Interviewer: The site centres on an isoleucine in one of the target's helices, with binder side chains gathered around it. The target is a response regulatory domain-containing protein from Pseudomonadota: MQHFLLIDDDETFSSLLQRRFKSQGLILDYVANEVSLSAYSGQPQGIILDLNLGNNSGLQLLPALRHRFPHAKIIVLTGYASISTAVSAVKLGAWQYLPKPAGVETILQAFNNQSETNAHTETAPPDTMPSLQRLKWEHIQFVLQQHDGNISATARALNMHRRTLQRILAKYPAKR

The starting binder is a 73-residue minibinder: DDDDDDDEEERERNIEEMYQLLDELGKAAEEGNEKDFEKIVKKLEKILKIINNYYYIQFVFYVTQFLLRKLLQ

Co-folded model of the target and the binder:
Amino acid sequence: MQHFLLIDDDETFSSLLQRRFKSQGLILDYVANEVSLSAYSGQPQGIILDLNLGNNSGLQLLPALRHRFPHAKIIVLTGYASISTAVSAVKLGAWQYLPKPAGVETILQAFNNQSETNAHTETAPPDTMPSLQRLKWEHIQFVLQQHDGNISATARALNMHRRTLQRILAKYPAKR
Amino acid sequence: DDDDDDDEEERERNIEEMYQLLDELGKAAEEGNEKDFEKIVKKLEKILKIINNYYYIQFVFYVTQFLLRKLLQ
């Protein structure tokens, strides 16, 4: 997946995200409103939709975006206080939802149908939901990877003592 | 630092409460209890504001999505 469209009226966030996509060799087109969206002529493989588009709810755009771009995966971004709104977005066919702010790696992982962790263990059945314990382990592995395996940095990022993290990692060894 | 020990312990307690709420959310999803599911989502929104940590917010969003799909099946 190389070509993306961002729909977000926050120019500061959008400019930062475009620069980060470009630094990773990815194309991120940007529209700030419905008028610019109507004029947009690209064929993105992924769409990043902010649910708060000024006076209009991004939820109202979801059905039209799914119709116009039936092969694109749509990820919605929202503030953490709006999980209920994100639930509505999934009911309307969004691929995933993420809290703002979202980094490039987190967004790309969401498009690739991966959890927040990039590690998939062989013990997880692909056809069923993983247990909360496995999802917690995968999440911790993802954060560990973001910090290049540095236990102390990971513990700080997760708001826990290093020893607490070490204890958790000892209970859930990686399976191959 | 020693001055941060009490704050760090409180953060760990809040994180444990978050995990407990996610377990309760899973139970509500298995039971098909949409009313309880929504109540627990609201509690999660509140605890995430207190935790104020991007990684835990992302995790709750992912877990909530998995459980929502189960509830809606």

Designer: That is the target's Ile83, met by the binder's second and third helices. Every structure and binding verdict here is computed, not measured. Each candidate changes the binder and is compared with the incumbent, the best design so far.

Interviewer: Could Phe59 to Pro with Arg69 to Ala give a tighter hold?

Designer: No, the predicted hold is far looser. In helix 3, Phe59 lies against the target's Leu132, Leu135, Lys136 and His139, while Arg69 hydrogen-bonds to its Trp95 backbone. The candidate has no reliable placement. Proline may disrupt the helix, but neither change is tested alone.

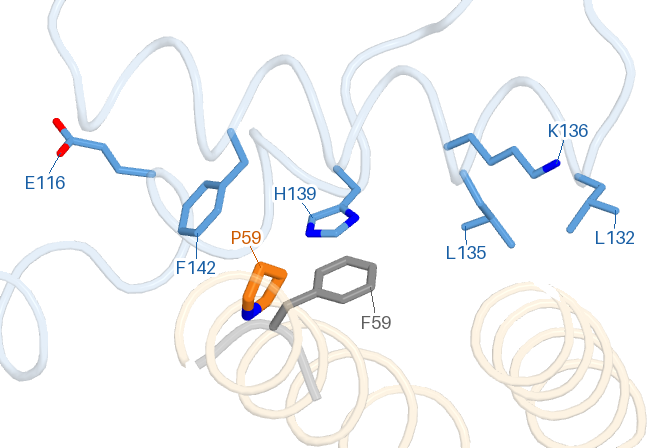
Phe59 to Pro near the target's Leu132, Leu135 and His139, with the old side chain gray, the new orange and target residues blue. Dashes in these pictures mark polar contacts in a single prediction; some don't hold up in repeat predictions, and the text doesn't count them.

Interviewer: Does Leu22 to Gly reduce the hold?

Designer: Yes, predicted binding weakens. This helix 1 leucine touches the target's Leu132, and glycine cannot. Binder residues Ile57, Phe59 and Phe66 also lose contacts, suggesting that the leucine supports the surrounding packing.

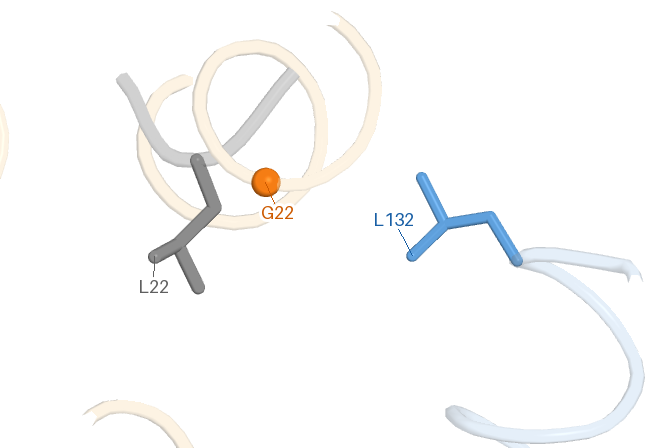
Leu22 to Gly beside the target's Leu132.

Interviewer: Does Tyr54 to Pro improve or worsen binding?

Designer: Neither; it looks neutral in the prediction. Tyr54, at the start of helix 3, rests on the target's Pro101 and hydrogen-bonds to its backbone. Proline gives up both, and the contacts don't explain why that costs nothing.

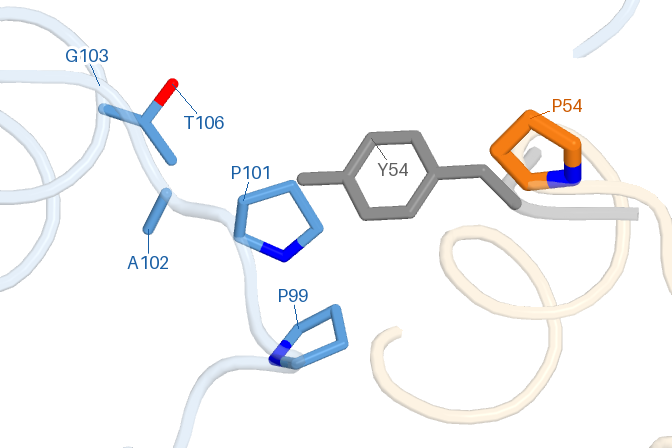
Tyr54 to Pro near the target's Pro99 and Pro101.

Interviewer: Could Leu67 to Met tighten the hold?

Designer: No, the modelled hold stays similar. Methionine loses this helix 3 position's contact with the target's Met129, which therefore seems dispensable.

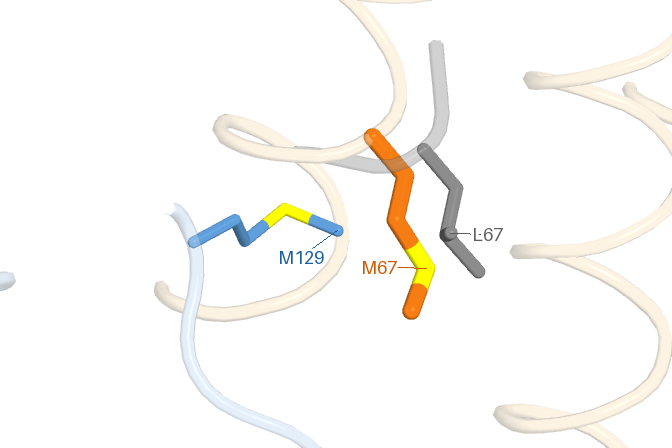
Leu67 to Met beside the target's Met129.

Interviewer: Do Asp23 to Leu and Glu45 to Asp weaken it?

Designer: No, the predicted hold becomes firmer, and both are carried forward. In helix 1, Asp23 touches the target's Leu132; leucine reaches Leu135 too, plausibly suiting that oily patch better than a charge. In helix 2, the shorter Asp45 keeps the hydrogen bonds to the target's Ser84 and adds one to the Ile83 backbone. The binder's Glu16 also gains a salt bridge with the target's Lys136. Neither change can take sole credit.

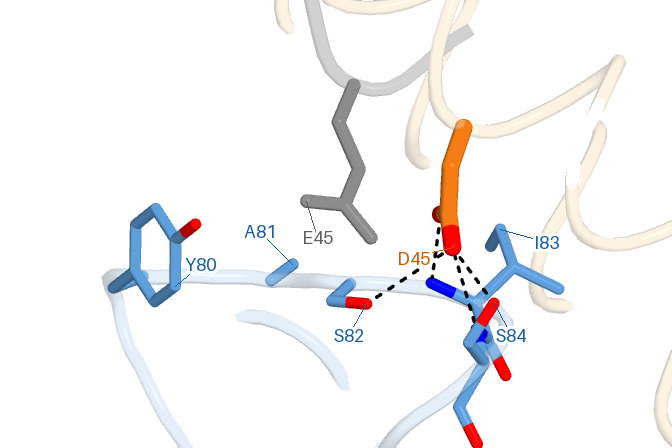
Glu45 to Asp beside the target's Ser82, Ile83 and Ser84.

Interviewer: Is Leu25 to Met better or worse?

Designer: Neither, by prediction. Both side chains are hydrophobic, and neither makes lasting contact with the target from this helix 1 position.

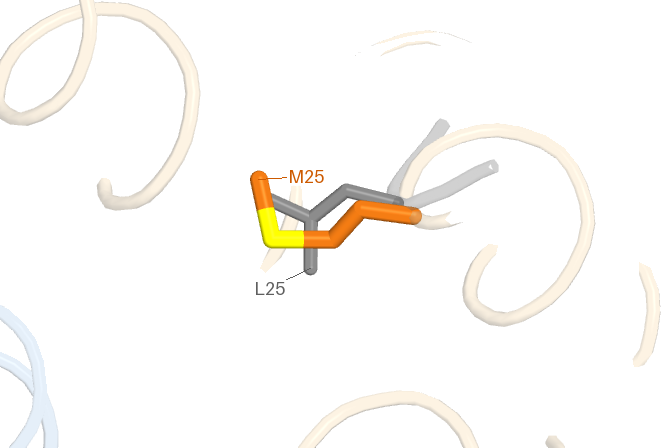
Leu25 to Met, with no target residue close enough to draw.

Interviewer: Could Phe61 to Leu give a tighter hold?

Designer: Yes, a far tighter one is predicted, making this the incumbent. Leucine, in helix 3, keeps the ring's contacts with the target's Ile83, Tyr97 and Pro99 but drops Ser82 and Leu98. The binder's Gln65 and Arg69 now reach the target's Val90. Perhaps the smaller side chain lets the helix settle more snugly.

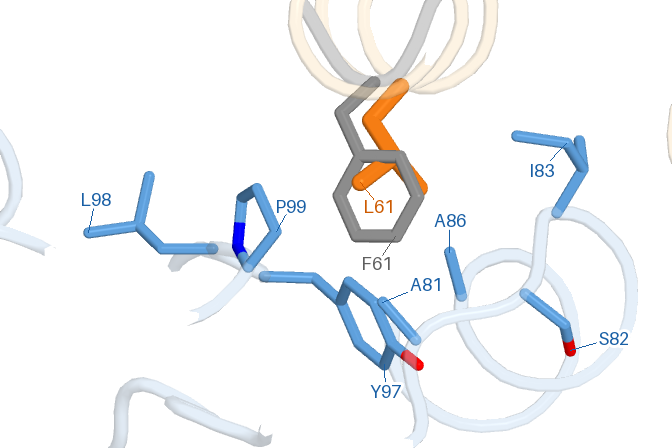
Phe61 to Leu among the target's Ile83, Tyr97 and Pro99.

Interviewer: Does Tyr54 to Thr reduce the hold?

Designer: Yes, the modelled hold falls sharply. In this incumbent, Tyr54 spreads across the target's Pro99, Lys100 and Pro101, and threonine keeps none of that. The binder's Gln58 also loses the target's Phe142. Since proline is tolerated in the starting design, this position seems to matter more in the present interface.

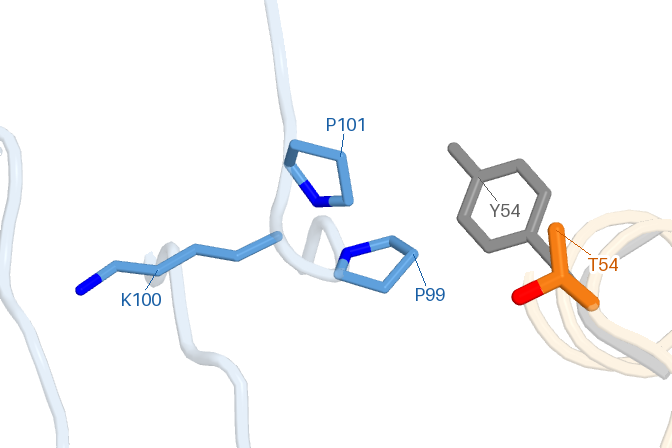
Tyr54 to Thr beside the target's Pro99, Lys100 and Pro101.

Interviewer: Does Tyr62 to Leu help or hurt?

Designer: It is predicted to be neutral. Either side chain meets the target's Phe142 from helix 3, so a hydrophobic contact without a ring appears sufficient.

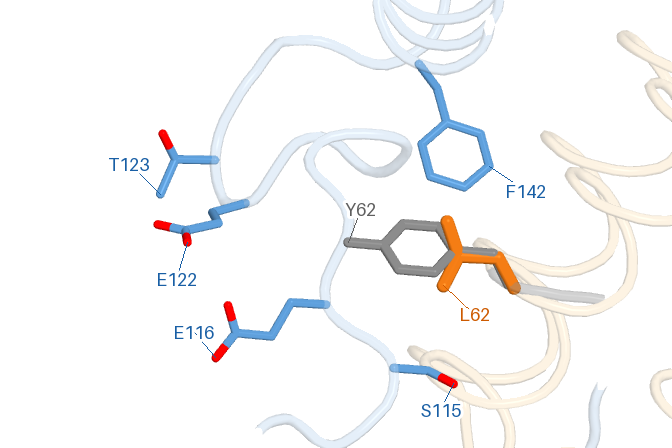
Tyr62 to Leu near the target's Phe142.

Interviewer: Could Leu44 to Arg strengthen the hold?

Designer: No, the predicted hold is much looser. Leu44, in helix 2, only grazes the target's Ile83, yet with arginine no dependable complex emerges. A long, charged side chain may disturb the binder's own packing or that hydrophobic junction.

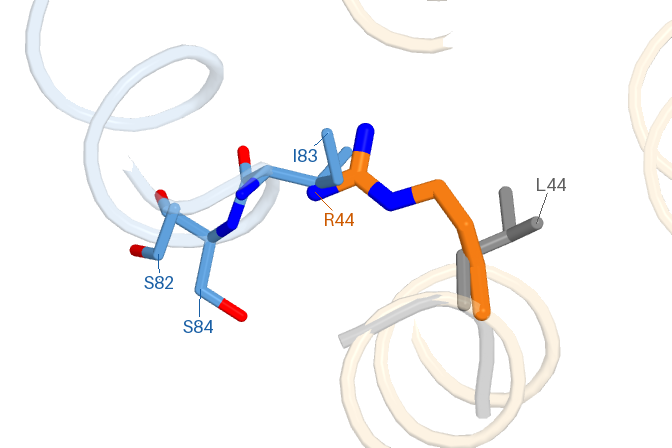
Leu44 to Arg, laid onto the earlier design's pose, near the target's Ser82, Ile83 and Ser84.

Interviewer: Do Glu16 to Trp and Glu38 to Asp loosen it?

Designer: No, the computed hold is about the same. In helix 1, tryptophan trades the salt bridge to the target's Lys136 for contact with its Leu132. In helix 2, aspartate preserves the bridge to the target's Lys91. Gains and losses may cancel.

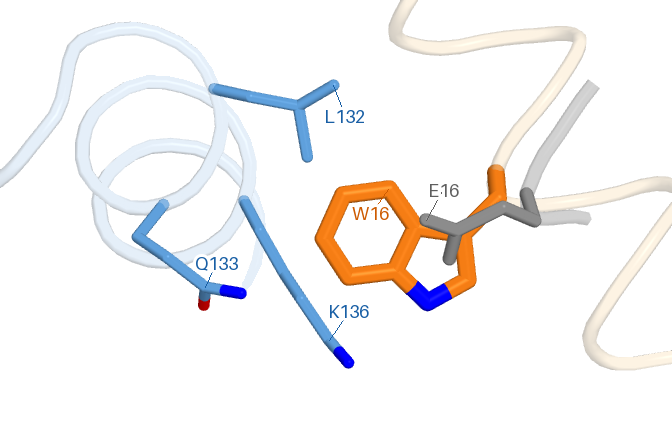
Glu16 to Trp near the target's Leu132 and Lys136.

Interviewer: Does Tyr54 to Phe improve or worsen binding?

Designer: Neither, in the model. Phenylalanine loses the hydrogen bond but still covers the target's Pro99, Lys100 and Pro101. Rings stack well against prolines, and here the ring seems to matter more than the hydroxyl.

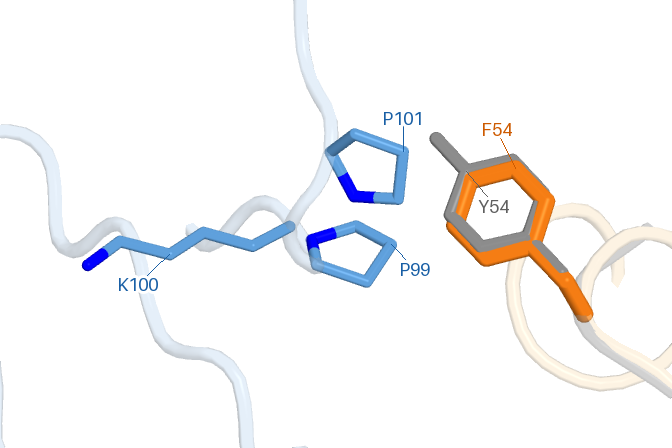
Tyr54 to Phe against the target's Pro99, Lys100 and Pro101.

Interviewer: Could Lys70 to Arg tighten the hold?

Designer: No, the expected hold is similar. Near the end of helix 3, arginine reaches the target's Asp127 where lysine has no regular partner, but this peripheral contact apparently adds little.

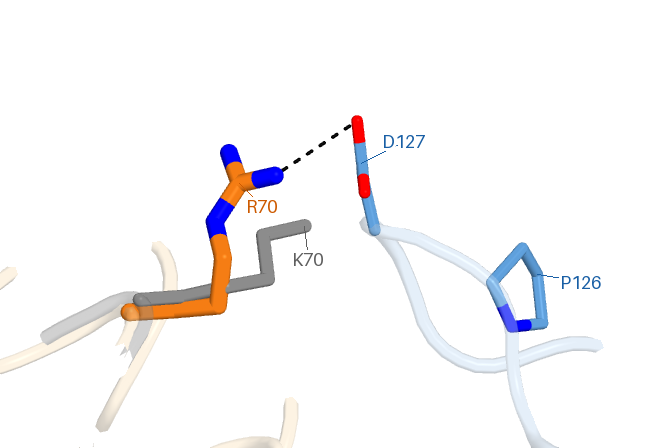
Lys70 to Arg near the target's Pro126 and Asp127.

Interviewer: Do Glu30 to Tyr and Lys42 to Asn reduce it?

Designer: No, predicted binding is essentially unaffected. Tyrosine gives this helix 1 position a new contact with the target's Met129, while asparagine in helix 2 just brushes the target's Ser84, as lysine does.

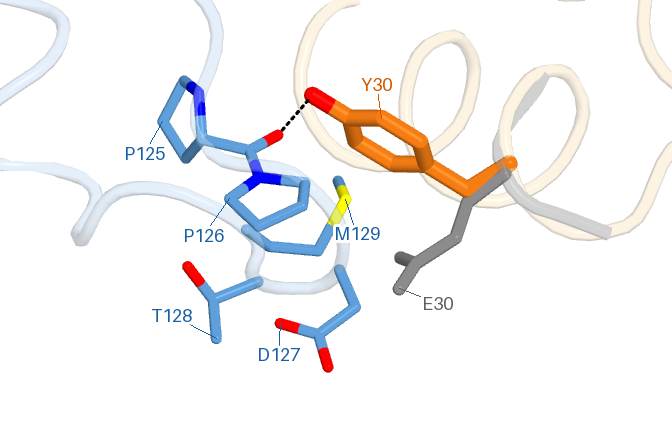
Glu30 to Tyr near the target's Asp127 and Met129.

Interviewer: Is Glu38 to Lys better or worse?

Designer: It looks neutral in the prediction. Reversing this helix 2 charge removes its salt bridge to the target's Lys91. Exposed salt bridges often contribute little because water competes for both partners, which may apply here.

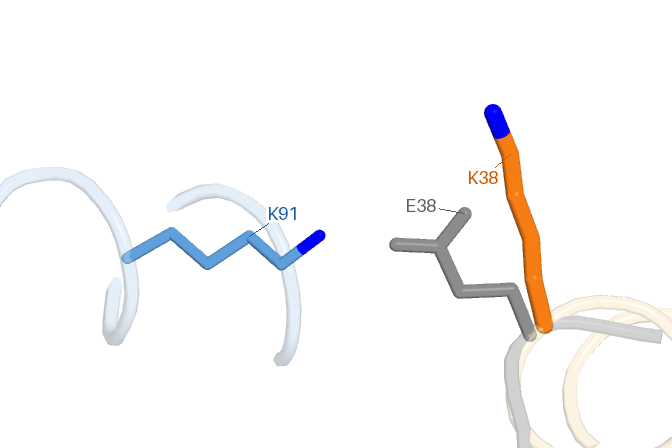
Glu38 to Lys beside the target's Lys91.

Interviewer: Could Tyr54 to Pro give the current incumbent a tighter hold?

Designer: No, a far looser one is predicted. Proline touches the target's Tyr80 but abandons its Pro99, Lys100 and Pro101, and the binder's Gln65 and Arg69 lose the target's Val90. The same change is neutral in the starting design, so tolerance evidently depends on the rest of the interface.

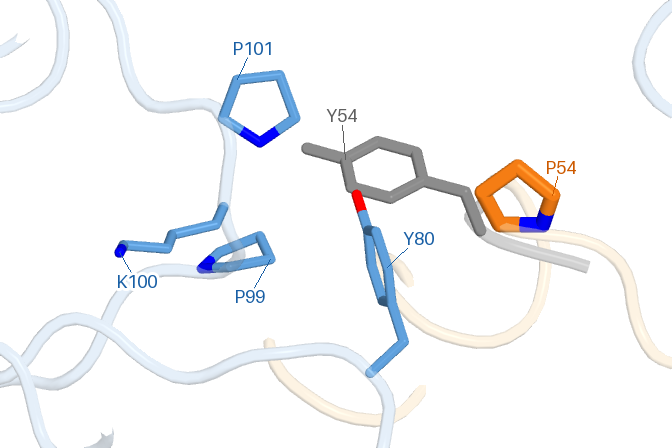
Tyr54 to Pro near the target's Tyr80, Pro99, Lys100 and Pro101.

Interviewer: Which design comes out best?

Designer: The one carrying Asp23 to Leu, Glu45 to Asp and Phe61 to Leu. It has a confidently modelled interface and is predicted to bind far better than the start: DDDDDDDEEERERNIEEMYQLLLELGKAAEEGNEKDFEKIVKKLDKILKIINNYYYIQFVLYVTQFLLRKLLQ

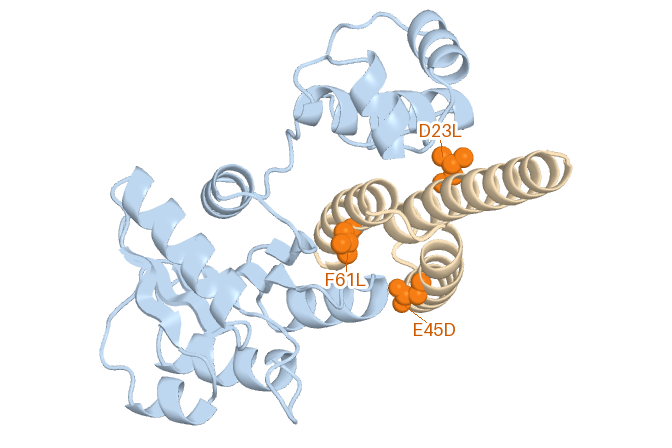
The final complex, with the target pale blue, the binder pale orange and side chains that differ from the start as orange spheres.

Interviewer: What does this target want from a binder?

Designer: The predictions favor well-fitted hydrophobic packing. The clearest case is leucine over phenylalanine at binder position 61, against the target's Ile83, Tyr97 and Pro99. In that setting, position 54 needs an aromatic ring, tyrosine or phenylalanine, over the target's Pro99 to Pro101.

They also favor the binder's Leu23 and Asp45, tested only together: the first on the target's Leu132 and Leu135, the second hydrogen-bonding at its Ile83 and Ser84. Along helix 3, Tyr55, Tyr56 and Phe59 surround the target's His139, while Gln65 and Arg69 bond to its Tyr97 and Trp95 backbones, though their individual contributions are untested.

The predictions argue against glycine at binder position 22, arginine at 44, proline at 59 combined with alanine at 69, and threonine or proline at 54 in the final design. Salt bridges and extra contacts at the rim make little predicted difference.